# Reading a minibinder interface, one variant at a time

The target is a response regulator from Desulfobacterales.

Target sequence: MRLNLLIVESDNFFRKNLARRLPDEKNWRVLFAGHLIEAIKIVKRENIDVVLLGLKDLKKEGLMILKEVKNIRPLTEIITINSSDQIDLSIEGMKLGAFDDFIVPFDLESLVRRIREAHQKKKRLKKQKR

Starting minibinder sequence: MSRKEEIRKAYEEFLEQLKKAKEGDVEITITVGGVSYEVDMDIEGLSVKEALKELQSIAAMSNAELADIADEFFKIYEEEQ

Backbone model:
Amino acid sequence: MRLNLLIVESDNFFRKNLARRLPDEKNWRVLFAGHLIEAIKIVKRENIDVVLLGLKDLKKEGLMILKEVKNIRPLTEIITINSSDQIDLSIEGMKLGAFDDFIVPFDLESLVRRIREAHQKKKRLKKQKR
Amino acid sequence: MSRKEEIRKAYEEFLEQLKKAKEGDVEITITVGGVSYEVDMDIEGLSVKEALKELQSIAAMSNAELADIADEFFKIYEEEQ
């Protein structure tokens, strides 16, 4: 089953390199947003399974995106990506219901594994509600 | 050679590799203290500053040692402006 992945990141270099280095796209559909309004439009319009949410530059706006996505789409899983100098944002994101949090620098293979696990969790929860 | 001197040397070698690059996709080798990191970079149309930001981005999803080196490169660049 295809994974619909939304990357929300305002740093163009980070967004580009993340997209370039994620695995083979035939099973993954990747969408992009740079900020709150754009991200929410996509989440309302598309069936997004997993959101990668960059907190490094978005900071509190990133937490607003997290809250609103969970409000609109409770089954969508969110993985936050943050810097070590902003640990409080990571803690708050987890309290708001993030599936996991990554601090740069991180191992890309570990991120990919958690994306797949978040997708599997969504599939399991969706099946239980039926 | 001190770590600061090793990083400065690696920075100068990095700039030379950027200057010699003929295509947008290049393999850059960064050597600090006898440890080498090979980085695939897309540098087409990038200034030196933008290439350093590209390196920082790649290092962020790679490892802590390369990320530290990339940050030090950017500091050296800023000091020389």
């Amino acid at each position: 089953m295809r994974l619909n992945l939304l990357i929300v990141e305002s740093d163009n270099f980070f967004r580009k390199n993340l997209a370039r280095r994620l695995p083979d796209e035939k099973n993954w559909r990747v969408l992009f947003a740079g900020h709150l309004i754009e991200a929410i439009k996509i989440v309302k319009r598309e069936n997004i399974d997993v959101v990668l949410l960059g907190l490094k530059d978005l900071k509190k706006e990133g937490l607003m995106i997290l809250k609103e996505v969970k409000n609109i789409r409770p089954l969508t899983e969110i993985i936050t990506i943050n810097s070590s100098d902003q640990i409080d944002l990571s803690i708050e994101g987890m309290k708001l219901g993030a599936f996991d949090d990554f601090i740069v620098p991180f191992d890309l293979e570990s991120l990919v594994r958690r994306i797949r696990e978040a997708h599997q969790k969504k599939k399991r929860l969706k099946k239980q509600k039926r | 050679m001190s770590r600061k001197e090793e990083i400065r040397k690696a920075y100068e070698e990095f700039l030379e590799q950027l200057k010699k690059a003929k295509e947008g996709d290049v393999e850059i080798t960064i050597t600090v203290g006898g440890v080498s990191y090979e980085v695939d970079m897309d540098i087409e149309g990038l200034s030196v500053k933008e290439a350093l930001k590209e390196l920082q981005s790649i290092a962020a999803m790679s490892n802590a040692e390369l990320a530290d080196i990339a940050d030090e490169f950017f500091k050296i660049y800023e000091e020389e402006q």

All structures and effects described here are computed, not measured by experiment.

## 1. Binder positions 57 and 61

With Ser57→Ala + Met61→Phe, does the binder become less sticky toward the target?

Result: No, it is predicted to be far stickier, and this variant becomes the current lead.

Both positions lie in the binder's second helix. Ala57 gives up serine's hydrogen bonds to target Asn17 and the Phe13 backbone but rests against both residues. Phe61, like the methionine, meets target Phe14, Asn17, Leu18, Arg21 and Phe106, and its rigid ring may fill this largely hydrophobic pocket better. Neither substitution can be credited alone.

Elsewhere, binder Lys53 gains a salt bridge to target Asp11, while binder Asp25 loses its bridge to target Arg20, and binder Asp40 and Ile58 lose their hold on target Arg21.

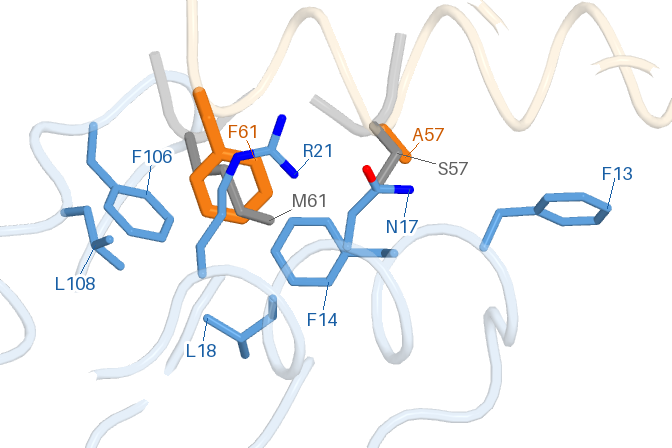
Ser57→Ala + Met61→Phe, with old side chains in gray, new ones in orange and target residues, including Phe13, Phe14, Asn17 and Phe106, in blue. Each close-up shows one of several predicted models, with close polar atoms joined by dashes; the text counts only contacts that most of the models share.

## 2. Binder position 61

Suppose Phe61→Tyr is introduced. What happens to binding?

Result: It is predicted to weaken greatly.

The variant has no reliable bound model. Tyrosine adds only a hydroxyl, which may be too bulky or too polar for the pocket around target Phe14, Leu18 and Phe106.

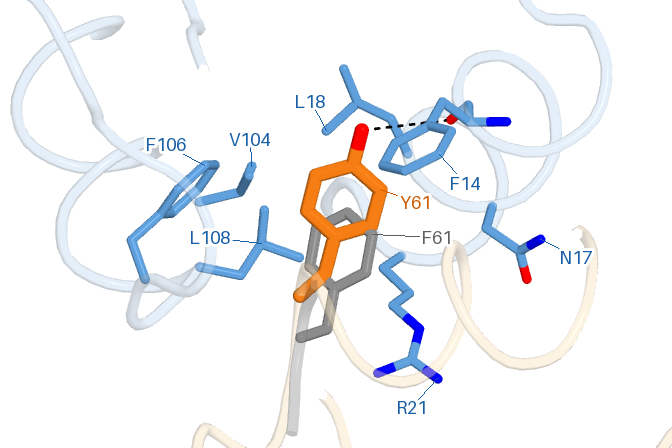
Phe61→Tyr near target Phe14, Leu18, Arg21 and Phe106.

## 3. Binder positions 50 and 54

In what direction, if any, does Glu50→Lys + Glu54→Gln move binding?

Result: Sharply downward, according to the prediction.

In the current lead, both second-helix glutamates lie against target Phe13, and Glu54 hydrogen-bonds to target Asn17. The variant cannot be placed with confidence. Reversing one charge and removing another may upset this surface, though their shares are unknown.

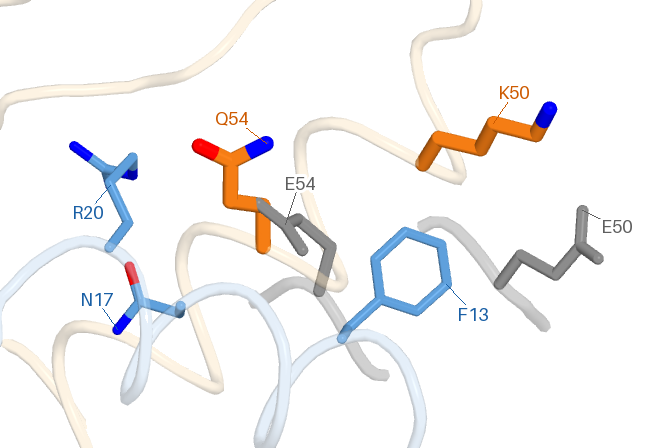
Glu50→Lys + Glu54→Gln near target Phe13, Asn17 and Arg20.

## 4. Binder positions 63 and 64

Is the Asn63→Val + Ala64→Phe version a better binder than the current lead?

Result: Yes, it is predicted to be better, and it takes over as the current lead.

Loop position 63 only grazes target Pro105, before and after. In the third helix, Phe64 now packs against that proline, which alanine scarcely reached. Aromatic rings pair well with proline, a plausible explanation, although the valine may also contribute.

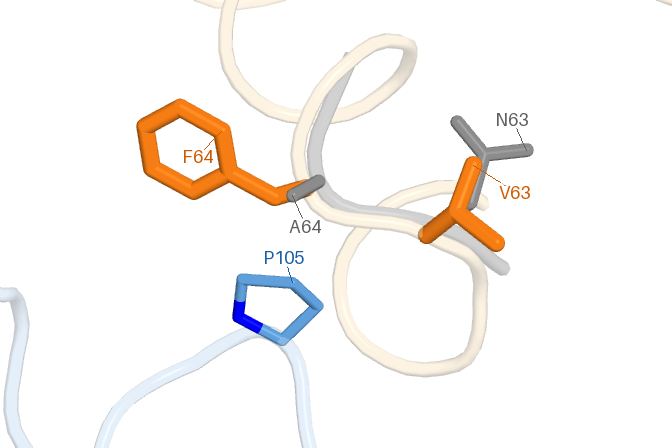
Asn63→Val + Ala64→Phe beside target Pro105.

## 5. Binder positions 46 and 54

Does Leu46→Arg + Glu54→Asp leave binding unchanged?

Result: No, predicted binding falls steeply.

Leu46, in a loop, and Glu54 both help enclose target Phe13, and the variant yields no trustworthy arrangement. A charged group replacing leucine could disturb that enclosure, as could a shorter acid.

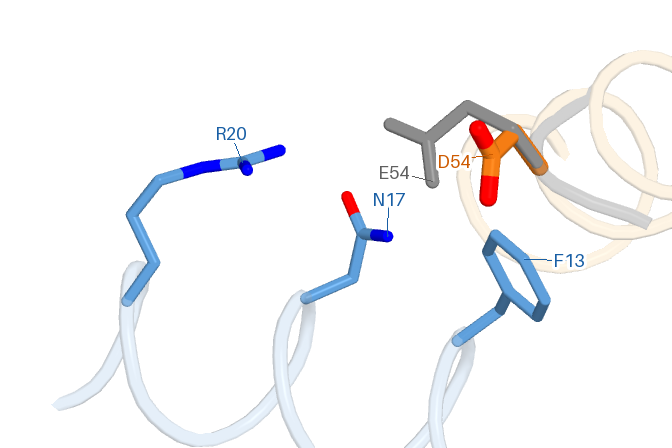
Leu46→Arg + Glu54→Asp laid onto the earlier design's pose, showing Asp54 near target Phe13, Asn17 and Arg20.

## 6. Binder positions 58 and 62

Good or bad for binding: Ile58→Leu + Ser62→Ala?

Result: Very bad, as modelled.

In the second helix, Ile58 only brushes target Asn17 and Arg21, and Ser62 brushes target Pro105. Such light contacts do not explain why the variant's placement becomes uncertain.

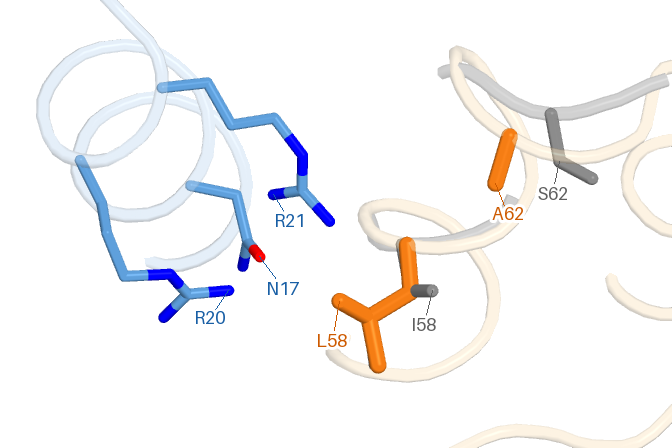
Ile58→Leu + Ser62→Ala laid onto the earlier design's pose, near target Asn17, Arg20 and Arg21.

## 7. Binder position 23

Does Glu23→Ser make the binder less sticky?

Result: Yes, it is predicted to be much less sticky.

This loop position has no lasting contact with the target in either form, so the interface offers no explanation.

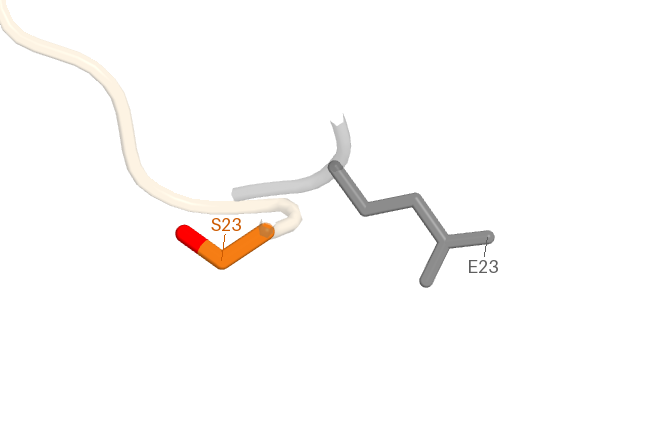
Glu23→Ser, with no target residue close enough to draw.

## 8. Binder position 54

Suppose Glu54→Asp is made alone. What happens to binding?

Result: It is expected to weaken greatly.

Aspartate keeps the charge, the packing on target Phe13 and the hydrogen bond to target Asn17. Perhaps being one carbon shorter strains those contacts. This substitution could by itself account for the loss in variant 5.

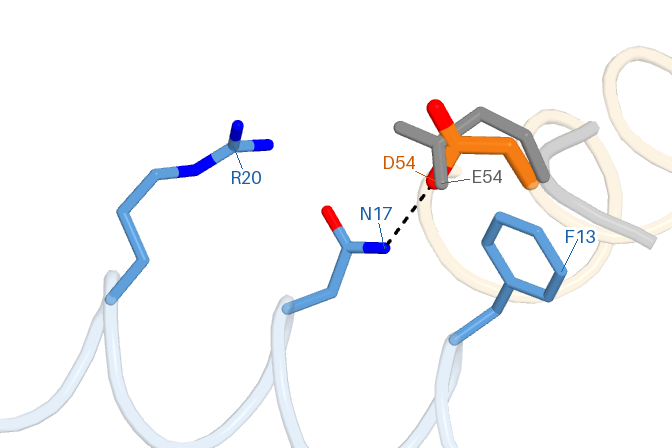
Glu54→Asp near target Phe13, Asn17 and Arg20.

## 9. Binder positions 50 and 53

Which way, if any, does Glu50→Gln + Lys53→Gln move binding?

Result: Far downward in the prediction.

Both original side chains rest on target Phe13, and Lys53, also in the second helix, pairs with target Asp11. No dependable complex emerges. Neutral glutamine cannot form that salt bridge, which may matter, but position 50 changes too.

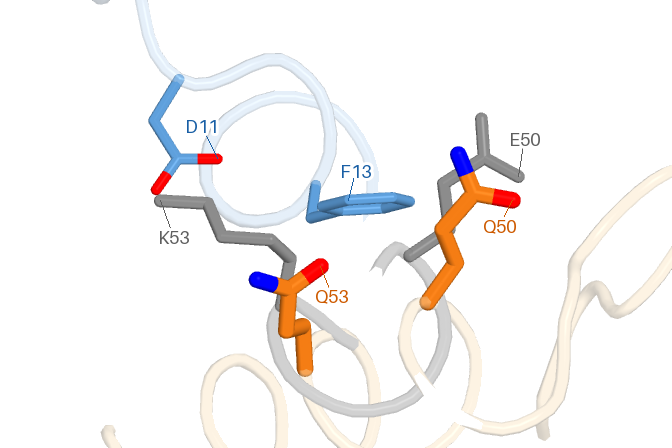
Glu50→Gln + Lys53→Gln near target Asp11 and Phe13.

## 10. Binder positions 54 and 60

Does Glu54→Ala + Ala60→Pro outperform the current lead?

Result: No, it is predicted to be a much poorer binder.

Ala60, in the second helix, sits against target Phe14 and Val104 and shares a backbone hydrogen bond with target Phe106. Proline could distort that backbone, while alanine at 54 cannot hydrogen-bond through its side chain to target Asn17. Either might explain why no clear binding mode remains.

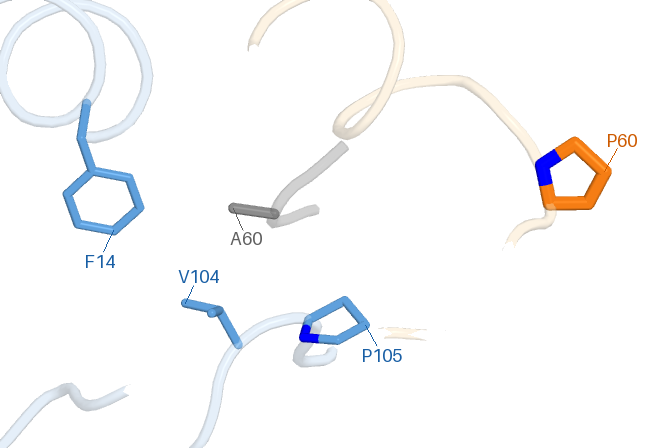
Glu54→Ala + Ala60→Pro laid onto the earlier design's pose, showing Pro60 near target Phe14, Val104 and Pro105.

## 11. Binder position 53

Does binding stay the same with Lys53→Ser?

Result: No, computed binding drops sharply.

The model no longer settles on a convincing complex. Lysine offers a positive tip to target Asp11 and a hydrocarbon stem to target Phe13, and short, neutral serine supplies neither. This suggests that losing the lysine also hurts variant 9.

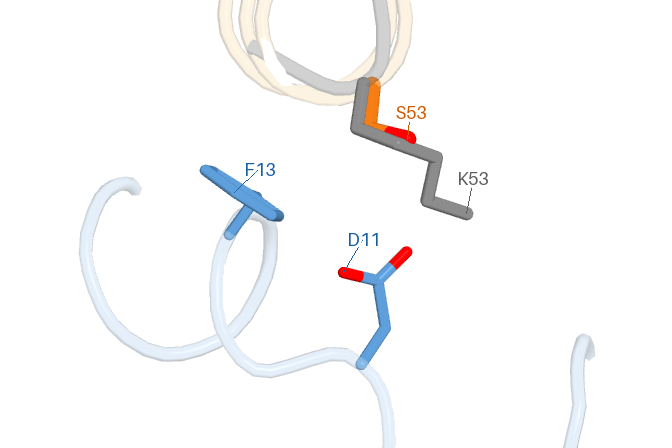
Lys53→Ser near target Asp11 and Phe13.

## 12. Binder positions 58 and 63

Is Ile58→Val + Val63→Pro good or bad for binding?

Result: It is predicted to be very bad.

Val58 still grazes target Asn17 and Arg21, while Pro63 loses a faint contact with target Pro105. These shifts seem too small for the outcome. Proline may instead reshape the loop leading to binder Phe64.

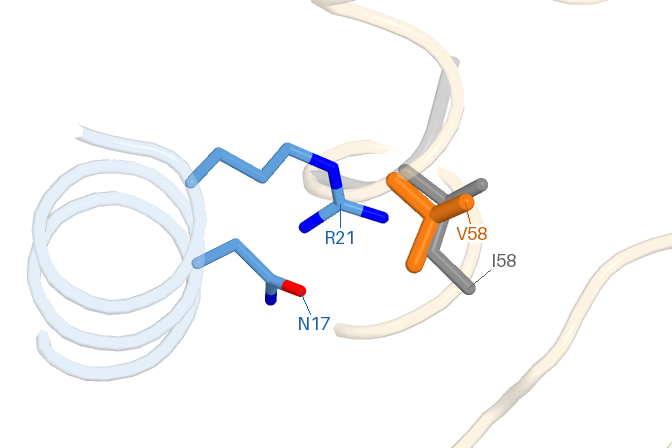
Ile58→Val + Val63→Pro, showing Val58 near target Asn17 and Arg21.

## 13. Binder positions 54 and 61

With Glu54→Phe + Phe61→His, does the binder lose stickiness?

Result: Yes, a great deal, the prediction says.

The variant's position on the target is unresolved. Phenylalanine cannot reproduce glutamate's hydrogen bond to target Asn17, and histidine offers a smaller, polar ring to target Phe14, Leu18 and Phe106. Either change could be responsible.

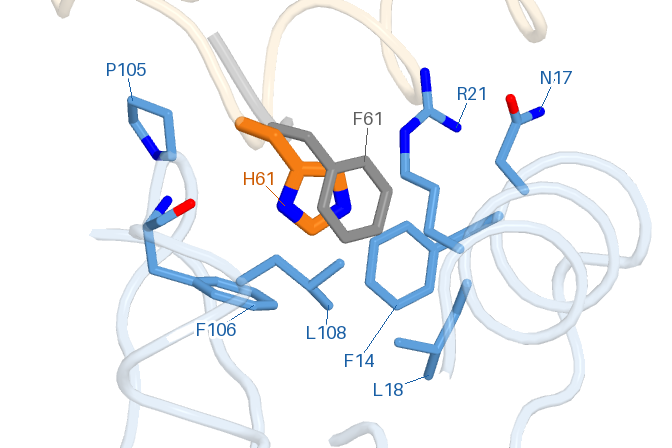
Glu54→Phe + Phe61→His laid onto the earlier design's pose, showing His61 near target Phe14, Leu18 and Phe106.

## 14. Binder positions 63 and 71

Suppose the binder carries Val63→Pro + Asp71→Trp. What happens to binding?

Result: It is expected to become far weaker.

Pro63 again loses touch with target Pro105. In the third helix, Asp71 lies just within reach of target Lys56, whereas tryptophan finds no steady partner. Proline is the suspect shared with variant 12, but it is not isolated in either.

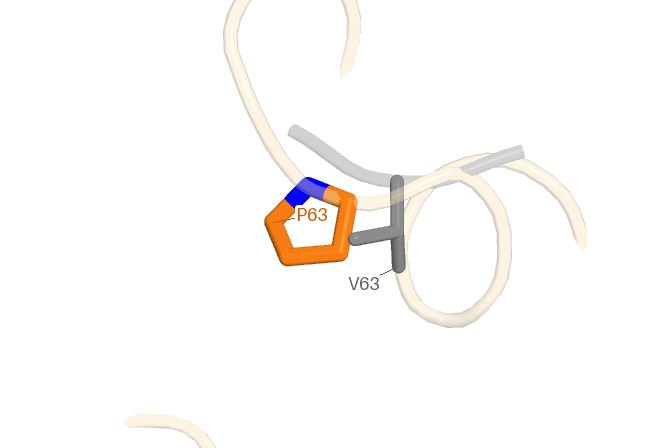
Val63→Pro + Asp71→Trp, showing Pro63 with no target residue close enough to draw.

## 15. Binder positions 60 and 71

In what direction, if any, does Ala60→Lys + Asp71→Glu shift binding?

Result: Steeply downward, as computed.

Lys60 keeps alanine's contacts and adds a salt bridge to target Asp11, but it also brings its positive charge close to target Lys56. Repulsion may outweigh the new bridge. Glu71, like aspartate, only skims target Lys56, though it cannot be ruled out as a cause.

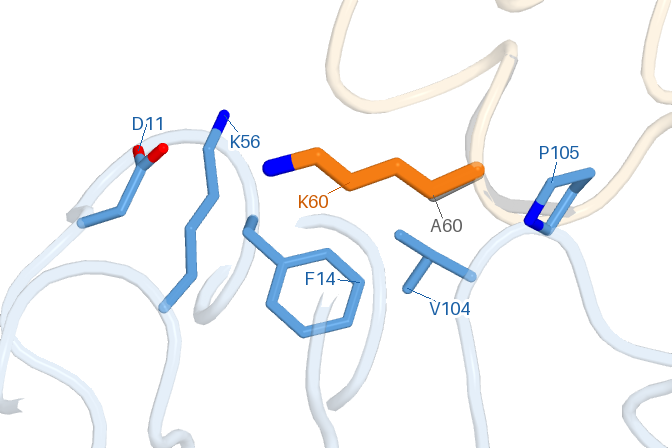
Ala60→Lys + Asp71→Glu, showing Lys60 near target Asp11, Phe14, Lys56 and Val104.

## 16. Binder position 60

Is the Ala60→Met version a better binder than the current lead?

Result: No, they are predicted to be about on par, so the current lead stays.

Met60 preserves alanine's contacts and also leans on target Lys56, while binder Glu54 gains a salt bridge to target Arg20. Extra contacts thus need not bring a gain. A long neutral side chain fits, suggesting that length alone is not the trouble with lysine here.

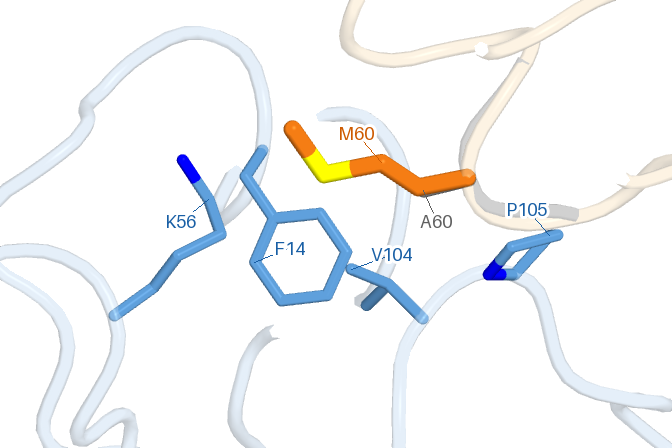
Ala60→Met near target Phe14, Lys56, Val104 and Pro105.

## 17. Binder positions 50 and 61

Does Glu50→Gln + Phe61→Tyr leave binding where it is?

Result: No, predicted binding declines greatly.

Glu50 borders target Phe13, Phe61 occupies the pocket by target Phe14 and Phe106, and changing both leaves no credible bound structure. Tyrosine alone causes a large loss in variant 2, so this reveals little about the glutamine.

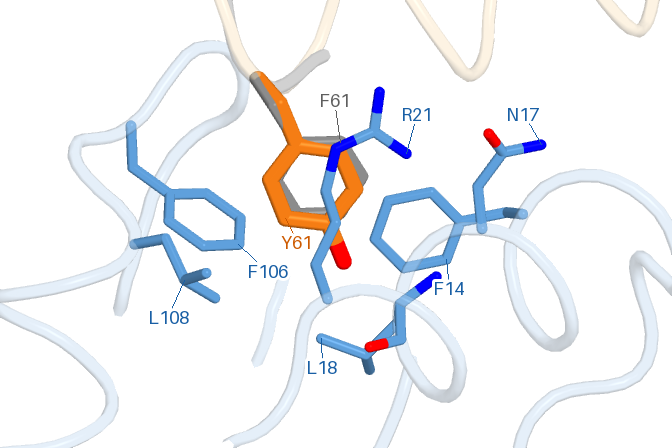
Glu50→Gln + Phe61→Tyr laid onto the earlier design's pose, showing Tyr61 near target Phe14, Leu18 and Phe106.

## 18. Binder position 67

Good or bad for binding: Ala67→Val?

Result: Good, according to the prediction, and this variant becomes the current lead.

In the third helix, alanine packs only against target Pro105, whereas valine also reaches target Val104. Its extra methyl groups probably cover this nonpolar loop more fully. Binder Asp71 also gains a salt bridge to target Lys56.

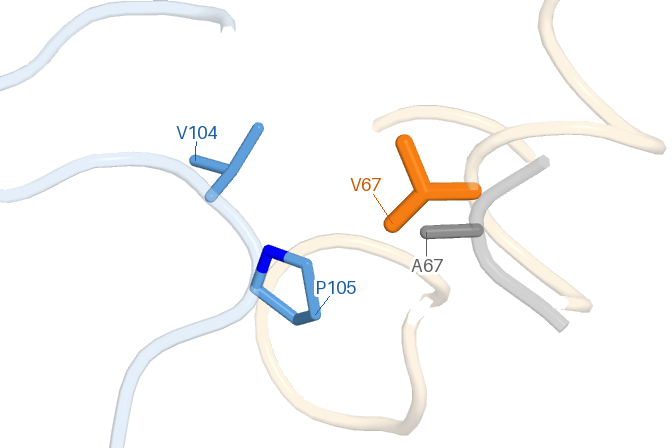
Ala67→Val beside target Val104 and Pro105.

## What this target wants from a binder

The best design overall carries Ser57→Ala + Met61→Phe + Asn63→Val + Ala64→Phe + Ala67→Val. Its interface is modelled with confidence, and it is predicted to bind far better than the starting design.

Final sequence: MSRKEEIRKAYEEFLEQLKKAKEGDVEITITVGGVSYEVDMDIEGLSVKEALKELQAIAAFSVFELVDIADEFFKIYEEEQ

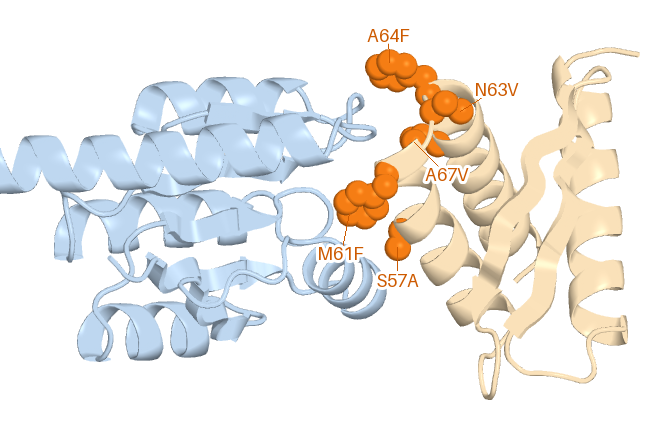
The whole final complex, with the target in pale blue, the binder in pale orange and side chains that differ from the start as orange spheres.

The predictions favor a nonpolar center. Binder Phe61 fills the pocket formed by target Phe14, Asn17, Leu18, Arg21 and Phe106, with small Ala57 alongside. Binder position 60 bonds to the backbone of target Phe106 and accepts neutral alanine or methionine. Binder Phe64 and Val67 extend the hydrophobic cover over the target loop containing Val104 and Pro105.

Around target Phe13, the predictions favor keeping binder Leu46, Glu50, Lys53 and Glu54, with the firmest evidence for the last two. Their long side chains pack on the ring while Lys53 pairs with target Asp11 and Asp57, and Glu54 hydrogen-bonds to target Asn17. At the rim, binder Asp71 complements target Lys56.

The predictions argue against tyrosine at binder position 61, shortening Lys53 or Glu54, and, for reasons the contacts leave open, Glu23→Ser. Histidine at 61, lysine at 60 and proline at 60 or 63 also look best avoided, though each appears only alongside another substitution.